# Side-chain changes in an antibody Fv modelled against a helix-turn-helix regulator

The target was a helix-turn-helix transcriptional regulator from Erysipelotrichaceae.

Target sequence: MTQQKGGYMKVDVDKLNEEIQKKEWSINELAKHSGVDKSTISRLLNGRSCSVATAQSLVSALGISSKKAGSIFFGN

Starting Fv, with heavy (H:) and light (L:) chains each numbered sequentially: VH: QVQLVQSGAEVKKPGASVKVSCKASGYNFIRSAMHWVRQAPGQGLEWMGYISPFDGKAKYNEKFKGKATMTSDTSASTAYMELSSLRSDDTAVYYCARWNYYTGSLDYWGQGTTVTVSS VL: DIVMTQSPSTLSASVGDRVTITCKASQSIINSLAWYQQKPGKAPKLLISDASKLQSGVPSRFSGSGSGTEFTLTISSLQPDDFATYFCQQNYERPLTFGQGTKLEIK

Folding the sequences together gives this model.
Amino acid sequence: MTQQKGGYMKVDVDKLNEEIQKKEWSINELAKHSGVDKSTISRLLNGRSCSVATAQSLVSALGISSKKAGSIFFGN
Amino acid sequence: QVQLVQSGAEVKKPGASVKVSCKASGYNFIRSAMHWVRQAPGQGLEWMGYISPFDGKAKYNEKFKGKATMTSDTSASTAYMELSSLRSDDTAVYYCARWNYYTGSLDYWGQGTTVTVSS
Amino acid sequence: DIVMTQSPSTLSASVGDRVTITCKASQSIINSLAWYQQKPGKAPKLLISDASKLQSGVPSRFSGSGSGTEFTLTISSLQPDDFATYFCQQNYERPLTFGQGTKLEIK
């Protein structure tokens, strides 16, 4: 993940949902494994942006490749 | 409107197999796993496992490995569960239910399919 | 496996009563608990997720509370339509497990 200083990352919610479904996790389980608050995950899935740190934690927990991560979390 | 419509009741002899279908409508079928839950007569609910239409992979409660096979046909928005080597204690109502990963729960249920195994 | 234990197994109550059903988990599930209502001959219906979040369309007389290992479902003023069996379910880890159920009978 390339960090964008001072900015937030946009999220492709459909692609993020796909990766969560592949992992077989609920949002509770994603929060457990990523260390990201459930409320933060909920906001992401409702179309809000996230910090680079949040994106990195979710990418790591979900075990997704750098290429796929860039298609899910991207800058302005 | 989300709907899950299951195939009709089945009466089978011990040793046979049965395949129950669950046709989904009103949502994007590939975005939600389909779970299967059984309820023996007068008993509680038992989680059997799920099929992900997304990658076609199933995960099973260990109790039902080798008994149940869960599949899906994404072009038909339909999930299937096959029960093999039926025994009388497989007599139950079998439900399909949609996983809501957001709430961590089964938010929409099929009407149930009664499978009766008798000699 | 996480064992979910409900109490009581059967509860008799009158219309207008406040009723409480308890669900205990064999280990902490934090708040990863759902409640379902099942009427005879019908599929279960989701009432509550995340221990306390009421599903859309569920009457406000239903409420849930608890965290960790002990959870309650409360009906503040029992109605005739509430005669059913209630199940809790944990979604903290696989396999997903249900409580054995509580049958609520109208006295």

All structures, and all verdicts on whether a change strengthened, weakened or maintained binding, were computed rather than measured.

## The heavy chain around target Gln21 and Glu24

Round 1 introduced H:W99R in CDR-H3. The starting Fv could not be placed reliably on the target, so H:Trp99 had no assignable contacts. The change was predicted to boost binding greatly, and the variant became the incumbent, the design on which further changes were made. H:Arg99 formed salt bridges with target Glu24 and Glu29 and hydrogen-bonded to the Glu24 backbone. A positive charge between these acidic residues probably gave the Fv an anchor that tryptophan could not provide.

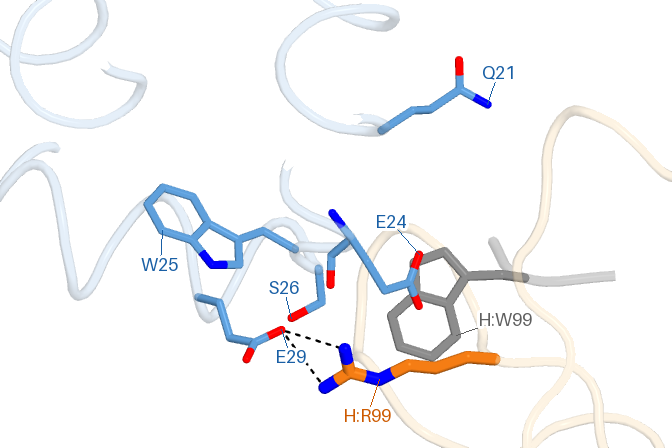
H:W99R, with the old side chain in gray, the new one in orange, and target Gln21, Glu24, Trp25, Ser26 and Glu29 in blue. Throughout, dashed lines are the polar contacts of just the one model drawn; some don't hold up in repeat predictions, and the text doesn't count them.

Round 2 made H:S52N in CDR-H2, where the serine only grazed target Gln21. The variant ranked better and was carried forward. H:Asn52 hydrogen-bonded to the Gln21 backbone, suggesting that the longer amide spanned a gap that the hydroxyl could not.

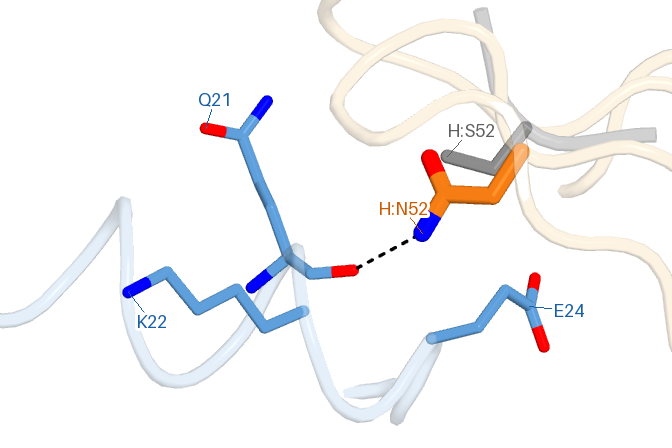
H:S52N with target Gln21, Lys22 and Glu24.

In round 3, H:Y50N replaced a CDR-H2 tyrosine that lay against target Glu24. The calculation strongly disfavored it, and the incumbent stayed. No dependable binding orientation emerged, perhaps because a small polar side chain could not replace the broad packing surface of the ring.

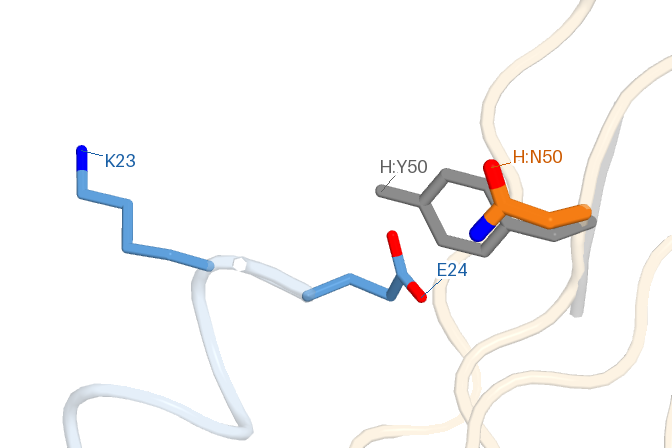
H:Y50N overlaid on the earlier design's pose, with target Lys23 and Glu24.

## The light-chain loops and the surroundings of target Glu24

Round 4 tested L:D50Q in CDR-L2, whose aspartate hydrogen-bonded to target Asn28 and paired with target Lys38. The change was expected to hurt and was dropped. L:Gln50 merely brushed target Ile27, and the backbones of H:Tyr102 and H:Thr103 lost their bonds to Asn28, although L:Ser32 gained one. L:Arg94 traded its salt bridge with target Glu24 for packing there and a bond to the target Lys23 backbone. Losing the negative charge opposite Lys38 was the likely cost.

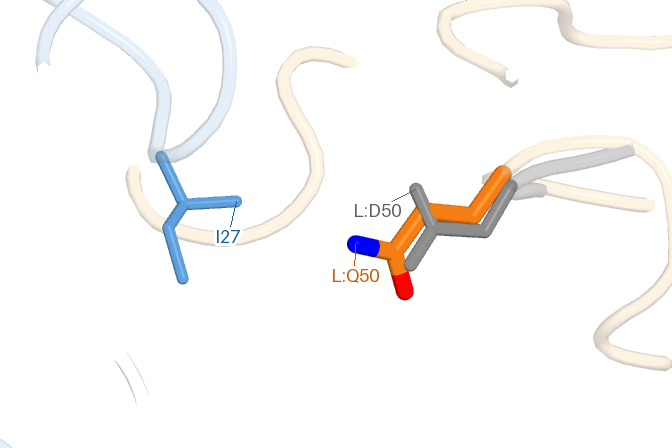
L:D50Q near target Ile27, with the old binder overlaid on the new pose.

Round 5 combined H:R31L/H:H35R in CDR-H1. The H:Arg31 backbone had bonded to target Gln21, and H:His35 to target Glu24. The pair ranked far worse and was discarded. H:Leu31 kept the backbone bond and H:Arg35 formed a salt bridge with Glu24, while H:Arg99 lost its bridge to target Glu29 and bonded to the target Trp25 backbone. Another arginine at Glu24 may have crowded H:Arg99, but neither change was tested alone.

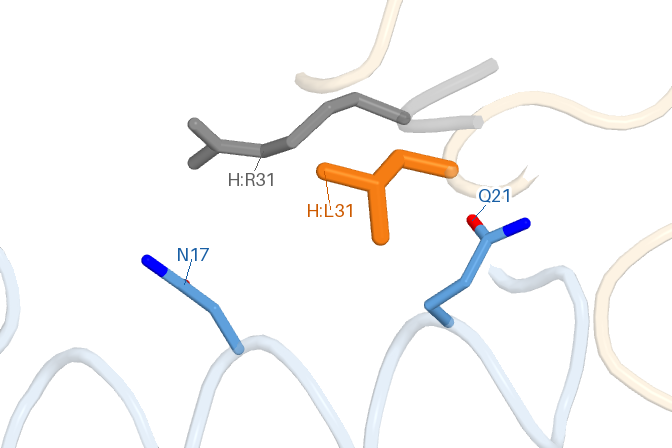
H:R31L with target Asn17 and Gln21.

Round 6 applied L:D50K to the aspartate that engaged target Asn28 and Lys38. It was predicted to diminish binding sharply and was not kept. The variant had no trustworthy placement on the target. Together with the milder loss for glutamine, this suggested that removing the acid forfeited an attraction to Lys38, and that reversing the charge added repulsion.

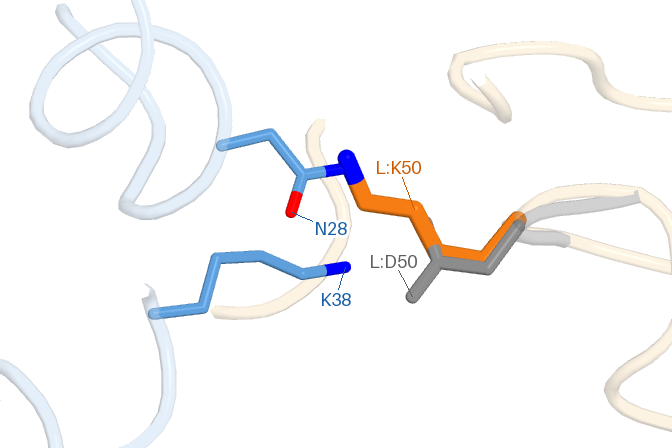
L:D50K superimposed on the earlier design's pose, with target Asn28 and Lys38.

Round 7 paired L:S32G/L:R94N. L:Ser32 in CDR-L1 lay at the fringe of target Asn28, whereas L:Arg94 in CDR-L3 formed salt bridges with target Glu24 and Glu29 and bonded to the Glu24 backbone. The combination was heavily disfavored by the calculation and set aside. L:Gly32 remained marginal, L:Asn94 scarcely reached Glu29, and H:Tyr102 lost its backbone bond to Asn28. Removal of the long cationic side chain was a plausible cause, although glycine could also have loosened CDR-L1.

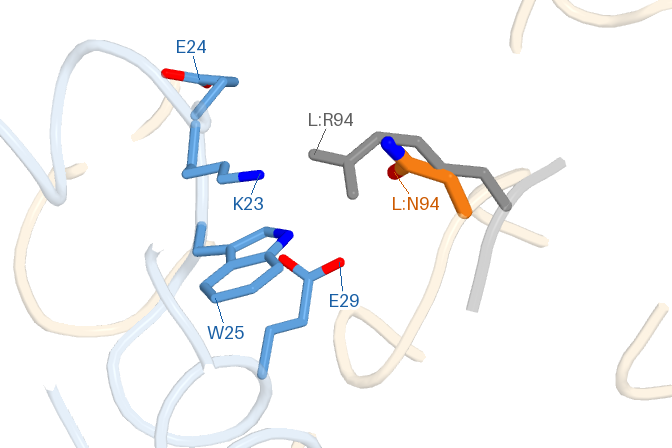
L:R94N with target Lys23, Glu24, Trp25 and Glu29.

Round 8 exchanged the ring resting on target Glu24 through H:Y50H. The variant ranked far below the incumbent. H:His50 both packed against and hydrogen-bonded to Glu24, and H:Lys59 also made contact. However, Glu24 lost its packing with H:Ala33 and its hydrogen bonds with H:His35 and H:Arg99. The new bond apparently came at the expense of a better arrangement around the glutamate.

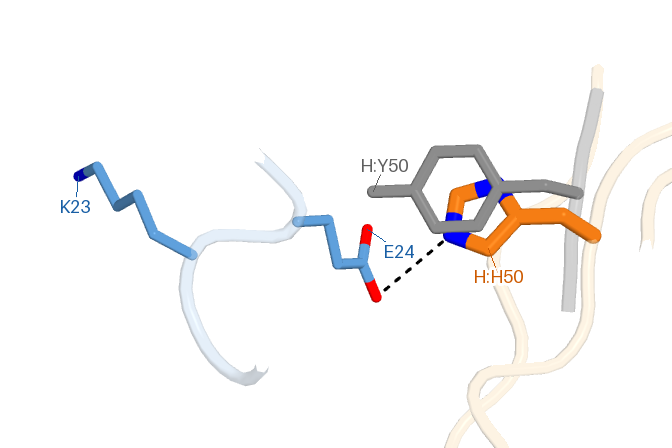
H:Y50H with target Lys23 and Glu24.

## Binder loops along the target's helices and connecting loop

Round 9 introduced H:F54L/H:Y101K. H:Phe54 in CDR-H2 had covered target Glu18, Gln21 and Lys22. H:Tyr101 in CDR-H3 had hydrogen-bonded to target Asn17, packed against target Ile20 and Ile27, and paired backbones with Ile27. The variant was favored by the calculation and became the incumbent.

H:Leu54 still contacted Glu18 and Gln21, while H:Lys101 kept only the backbone bond. Elsewhere, H:His35 gained packing with target Glu24, H:Asn52 a bond to the Gln21 side chain, and L:Arg94 a bond to the target Lys23 backbone. H:Arg99 and L:Arg94 lost their salt bridges to Glu24, and H:Tyr102 its backbone bond to Ile27. Removing the bulky rings may have let the loops settle differently, but these mixed shifts did not clearly explain the gain, and neither change could be credited alone.

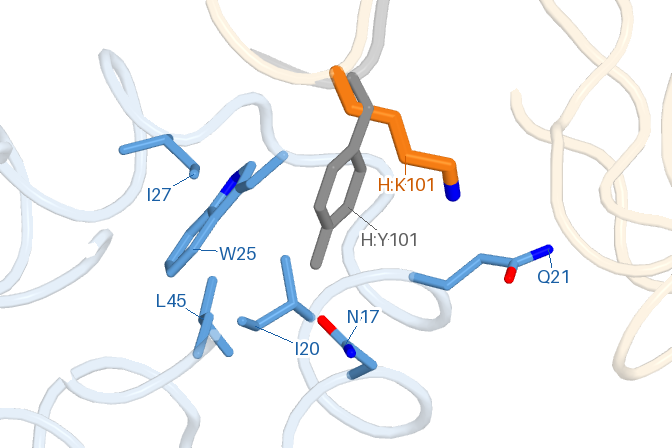
H:Y101K with target Asn17, Ile20, Gln21, Trp25, Ile27 and Leu45.

Round 10 made L:R94K, where the arginine now bonded to the backbone of target Lys23 and Glu24 and paired with target Glu29. Predicted binding was essentially unchanged, so arginine stayed. L:Lys94 formed salt bridges with Glu24 and Glu29 and kept the Glu24 backbone bond. H:Arg99 regained its bridge to Glu24, while H:His35 lost its packing there. Either long, positive side chain seemed to suit this acidic patch.

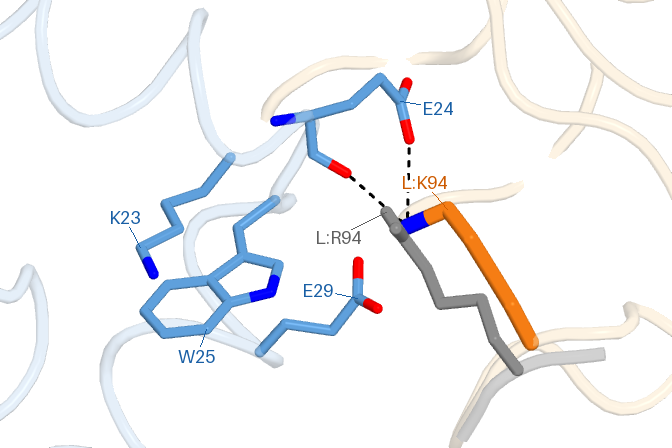
L:R94K with target Lys23, Glu24, Trp25 and Glu29.

In round 11, H:M34V altered a CDR-H1 residue with no persistent target contact. The variant ranked about level with the incumbent and was not adopted. Valine did not engage the target either, consistent with a side chain facing away from the interface.

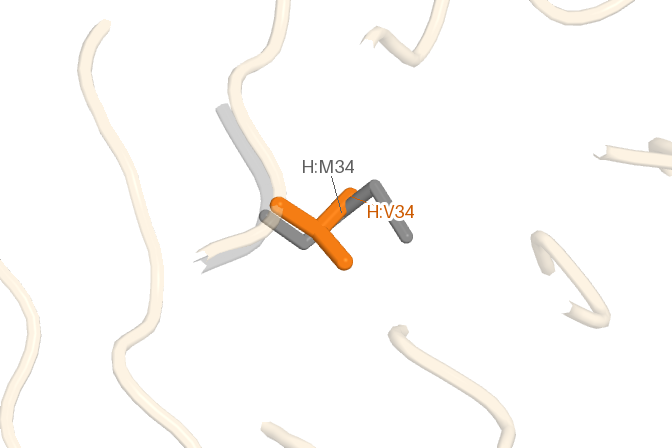
H:M34V, with no target residue near enough to be drawn.

Round 12 tested H:R31H at a position that by then only skimmed target Glu18 and Gln21. It was expected neither to help nor to hurt, and the incumbent was retained. H:His31 made glancing contact with Gln21. The arginine thus seemed dispensable, which pointed to H:H35R as the likelier problem in round 5 without proving it.

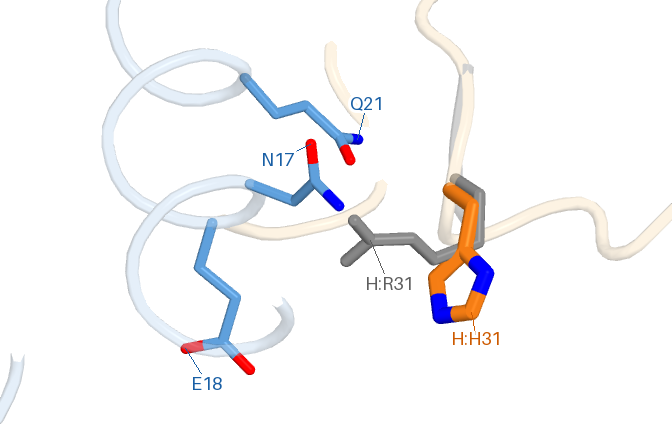
H:R31H with target Asn17, Glu18 and Gln21.

Round 13 combined H:A33Y/H:D55T. H:Ala33 in CDR-H1 sat against target Glu24, and H:Asp55 in CDR-H2 hardly reached target Lys22. The pair was predicted to diminish binding greatly and was rejected. The Fv shifted, with H:Tyr33 resting on target Gln21 and H:Thr55 packing against and bonding to Glu24. That glutamate left H:His35 and H:Tyr50 and met H:Lys57, while H:Arg31 and H:Tyr102 picked up target Glu18 and Leu45, respectively. The tyrosine may have filled space that Glu24 needed, though its effect was not isolated.

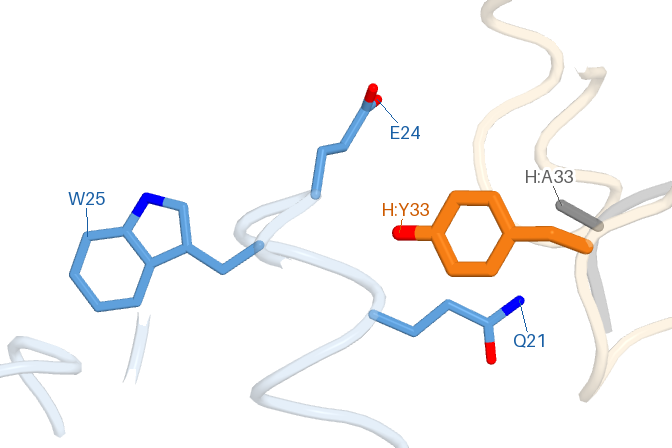
H:A33Y with target Gln21, Glu24 and Trp25, the old binder overlaid on the new pose.

Round 14 changed CDR-H3 and CDR-L3 through H:G104K/L:Y92W. H:Gly104 lay just within reach of target Ser26, and L:Tyr92 leaned on target Lys32 and bonded to it through its own backbone. The changes were expected to hurt severely and were not carried forward. No well-defined complex was obtained, so contacts could not settle the cause. Lysine may have lacked room at the glycine site, or tryptophan may have fitted poorly against Lys32.

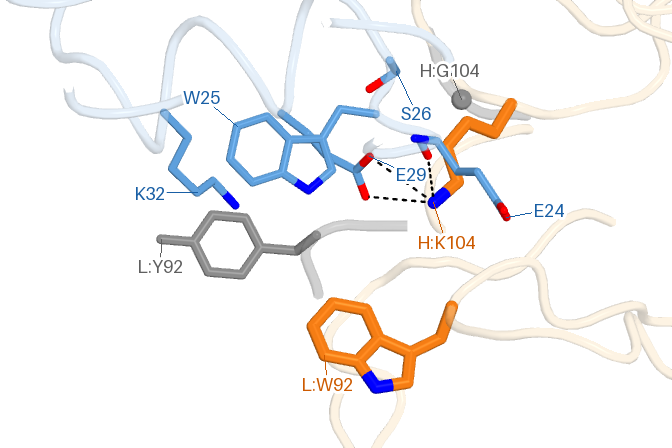
H:G104K/L:Y92W with target Glu24, Trp25, Ser26, Glu29 and Lys32.

## Aromatic and polar contacts of CDR-H2 and CDR-H3

Round 15 used H:Y50R to put a positive charge in place of the ring flanking target Glu24. The variant ranked far worse, leaving the incumbent in place. It could not be positioned with confidence. Despite the neighboring acid, this site apparently depended on shape and packing more than on complementary charge.

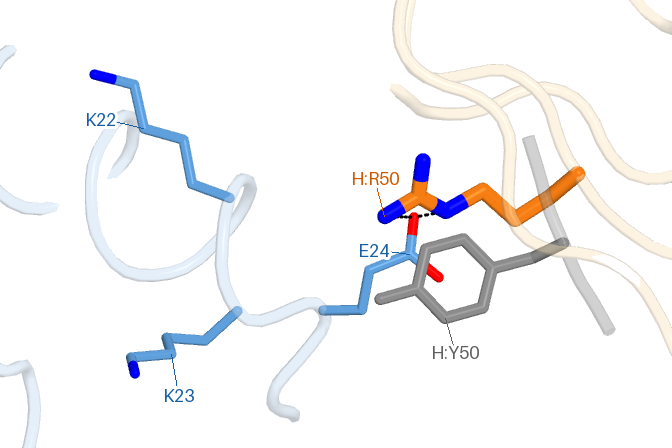
H:Y50R overlaid on the earlier design's pose, with target Lys22, Lys23 and Glu24.

Round 16 made H:Y50F, removing the hydroxyl from the same tyrosine beside target Glu24. The calculation showed no clear preference, and tyrosine was kept. H:Phe50 preserved the packing, although L:Arg94 lost its salt bridge to target Glu29. Given the results for asparagine, histidine and arginine, the six-membered aromatic ring appeared to be the important feature.

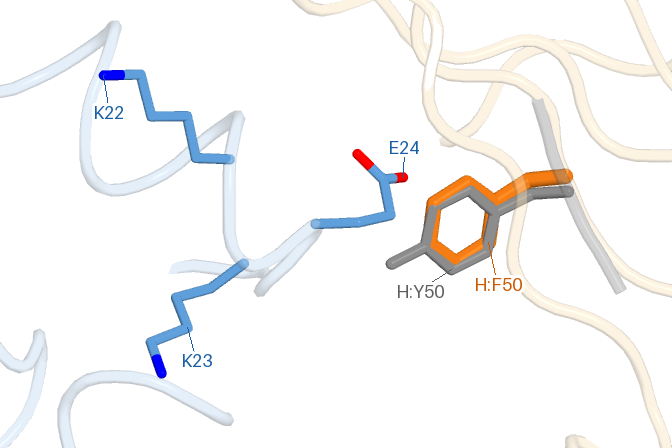
H:Y50F with target Lys22, Lys23 and Glu24.

Round 17 introduced H:Y102F in CDR-H3, where tyrosine rested on target Ile27 and paired backbones with target Asn28. The variant ranked about the same and did not replace the incumbent. H:Phe102 retained these contacts and added a bond between its backbone and that of Ile27, implying that the hydroxyl contributed little.

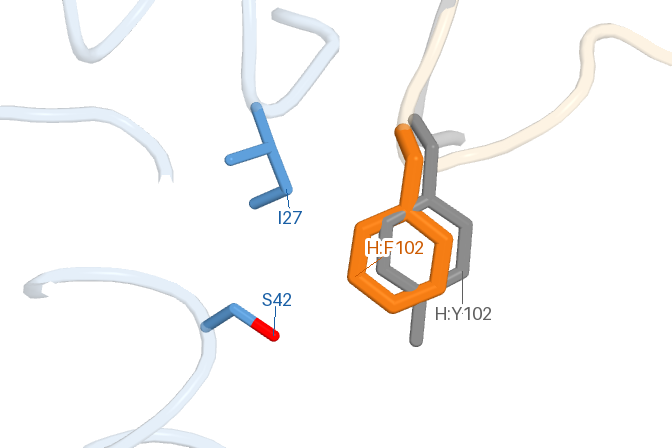
H:Y102F with target Ile27 and Ser42.

Round 18 applied H:N52E to the asparagine that bonded to the backbone and side chain of target Gln21. The calculation strongly disfavored the change, and it was dropped. No reliable bound arrangement remained. Unlike asparagine or serine, a charged glutamate side chain cannot donate a hydrogen bond, and it may also have been repelled by target Glu24.

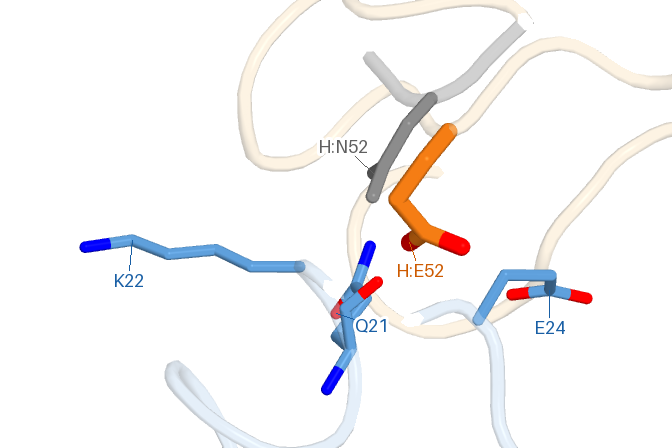
H:N52E superimposed on the earlier design's pose, with target Gln21, Lys22 and Glu24.

## The interface as a whole

The best design was the incumbent from round 9, carrying H:S52N/H:F54L/H:W99R/H:Y101K. It ranked far better than the starting Fv, and its interface was predicted with confidence.

Final sequence: VH: QVQLVQSGAEVKKPGASVKVSCKASGYNFIRSAMHWVRQAPGQGLEWMGYINPLDGKAKYNEKFKGKATMTSDTSASTAYMELSSLRSDDTAVYYCARRNKYTGSLDYWGQGTTVTVSS VL: DIVMTQSPSTLSASVGDRVTITCKASQSIINSLAWYQQKPGKAPKLLISDASKLQSGVPSRFSGSGSGTEFTLTISSLQPDDFATYFCQQNYERPLTFGQGTKLEIK

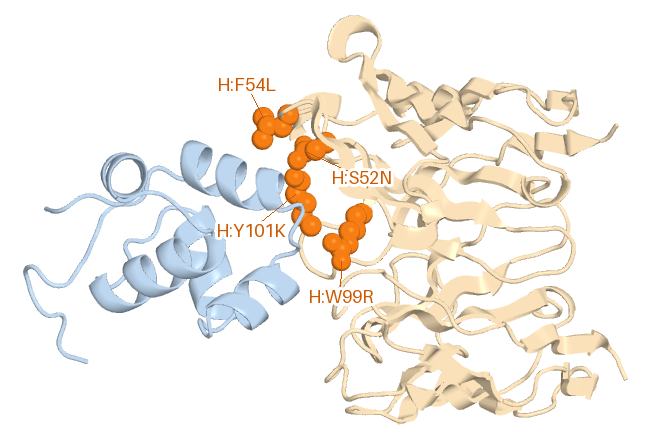
The final complex, with the target in pale blue, the binder in pale orange and side chains that differ from the start as orange spheres.

The predictions favored a binder that enclosed Glu24 in the target's loop and matched the charges on the following helix. Long cationic side chains suited H:99 and L:94, facing target Glu24 and Glu29, with lysine as acceptable as arginine at L:94. Glu24 was best accommodated by tyrosine or phenylalanine at H:50, alongside the small H:Ala33 and the hydrogen-bonding H:His35. An acid was preferred at L:50, opposite target Lys38, and a neutral amide at H:52, beside target Gln21. The backbone of H:101 to H:103 held target Ile27 and Asn28, supported by an aromatic ring at H:102, while L:Tyr92 lay against target Lys32.

The predictions argued against replacing the H:50 ring with asparagine, histidine or arginine, neutralizing or reversing the charge at L:50, and placing an acid at H:52. Larger residues at H:33, H:35 and H:104, and a short neutral one at L:94, were also suspect, although each was tested only alongside another change. Peripheral H:31 and H:34 tolerated histidine and valine, respectively. New contacts with target Glu24 were not favored when they displaced the network already around it.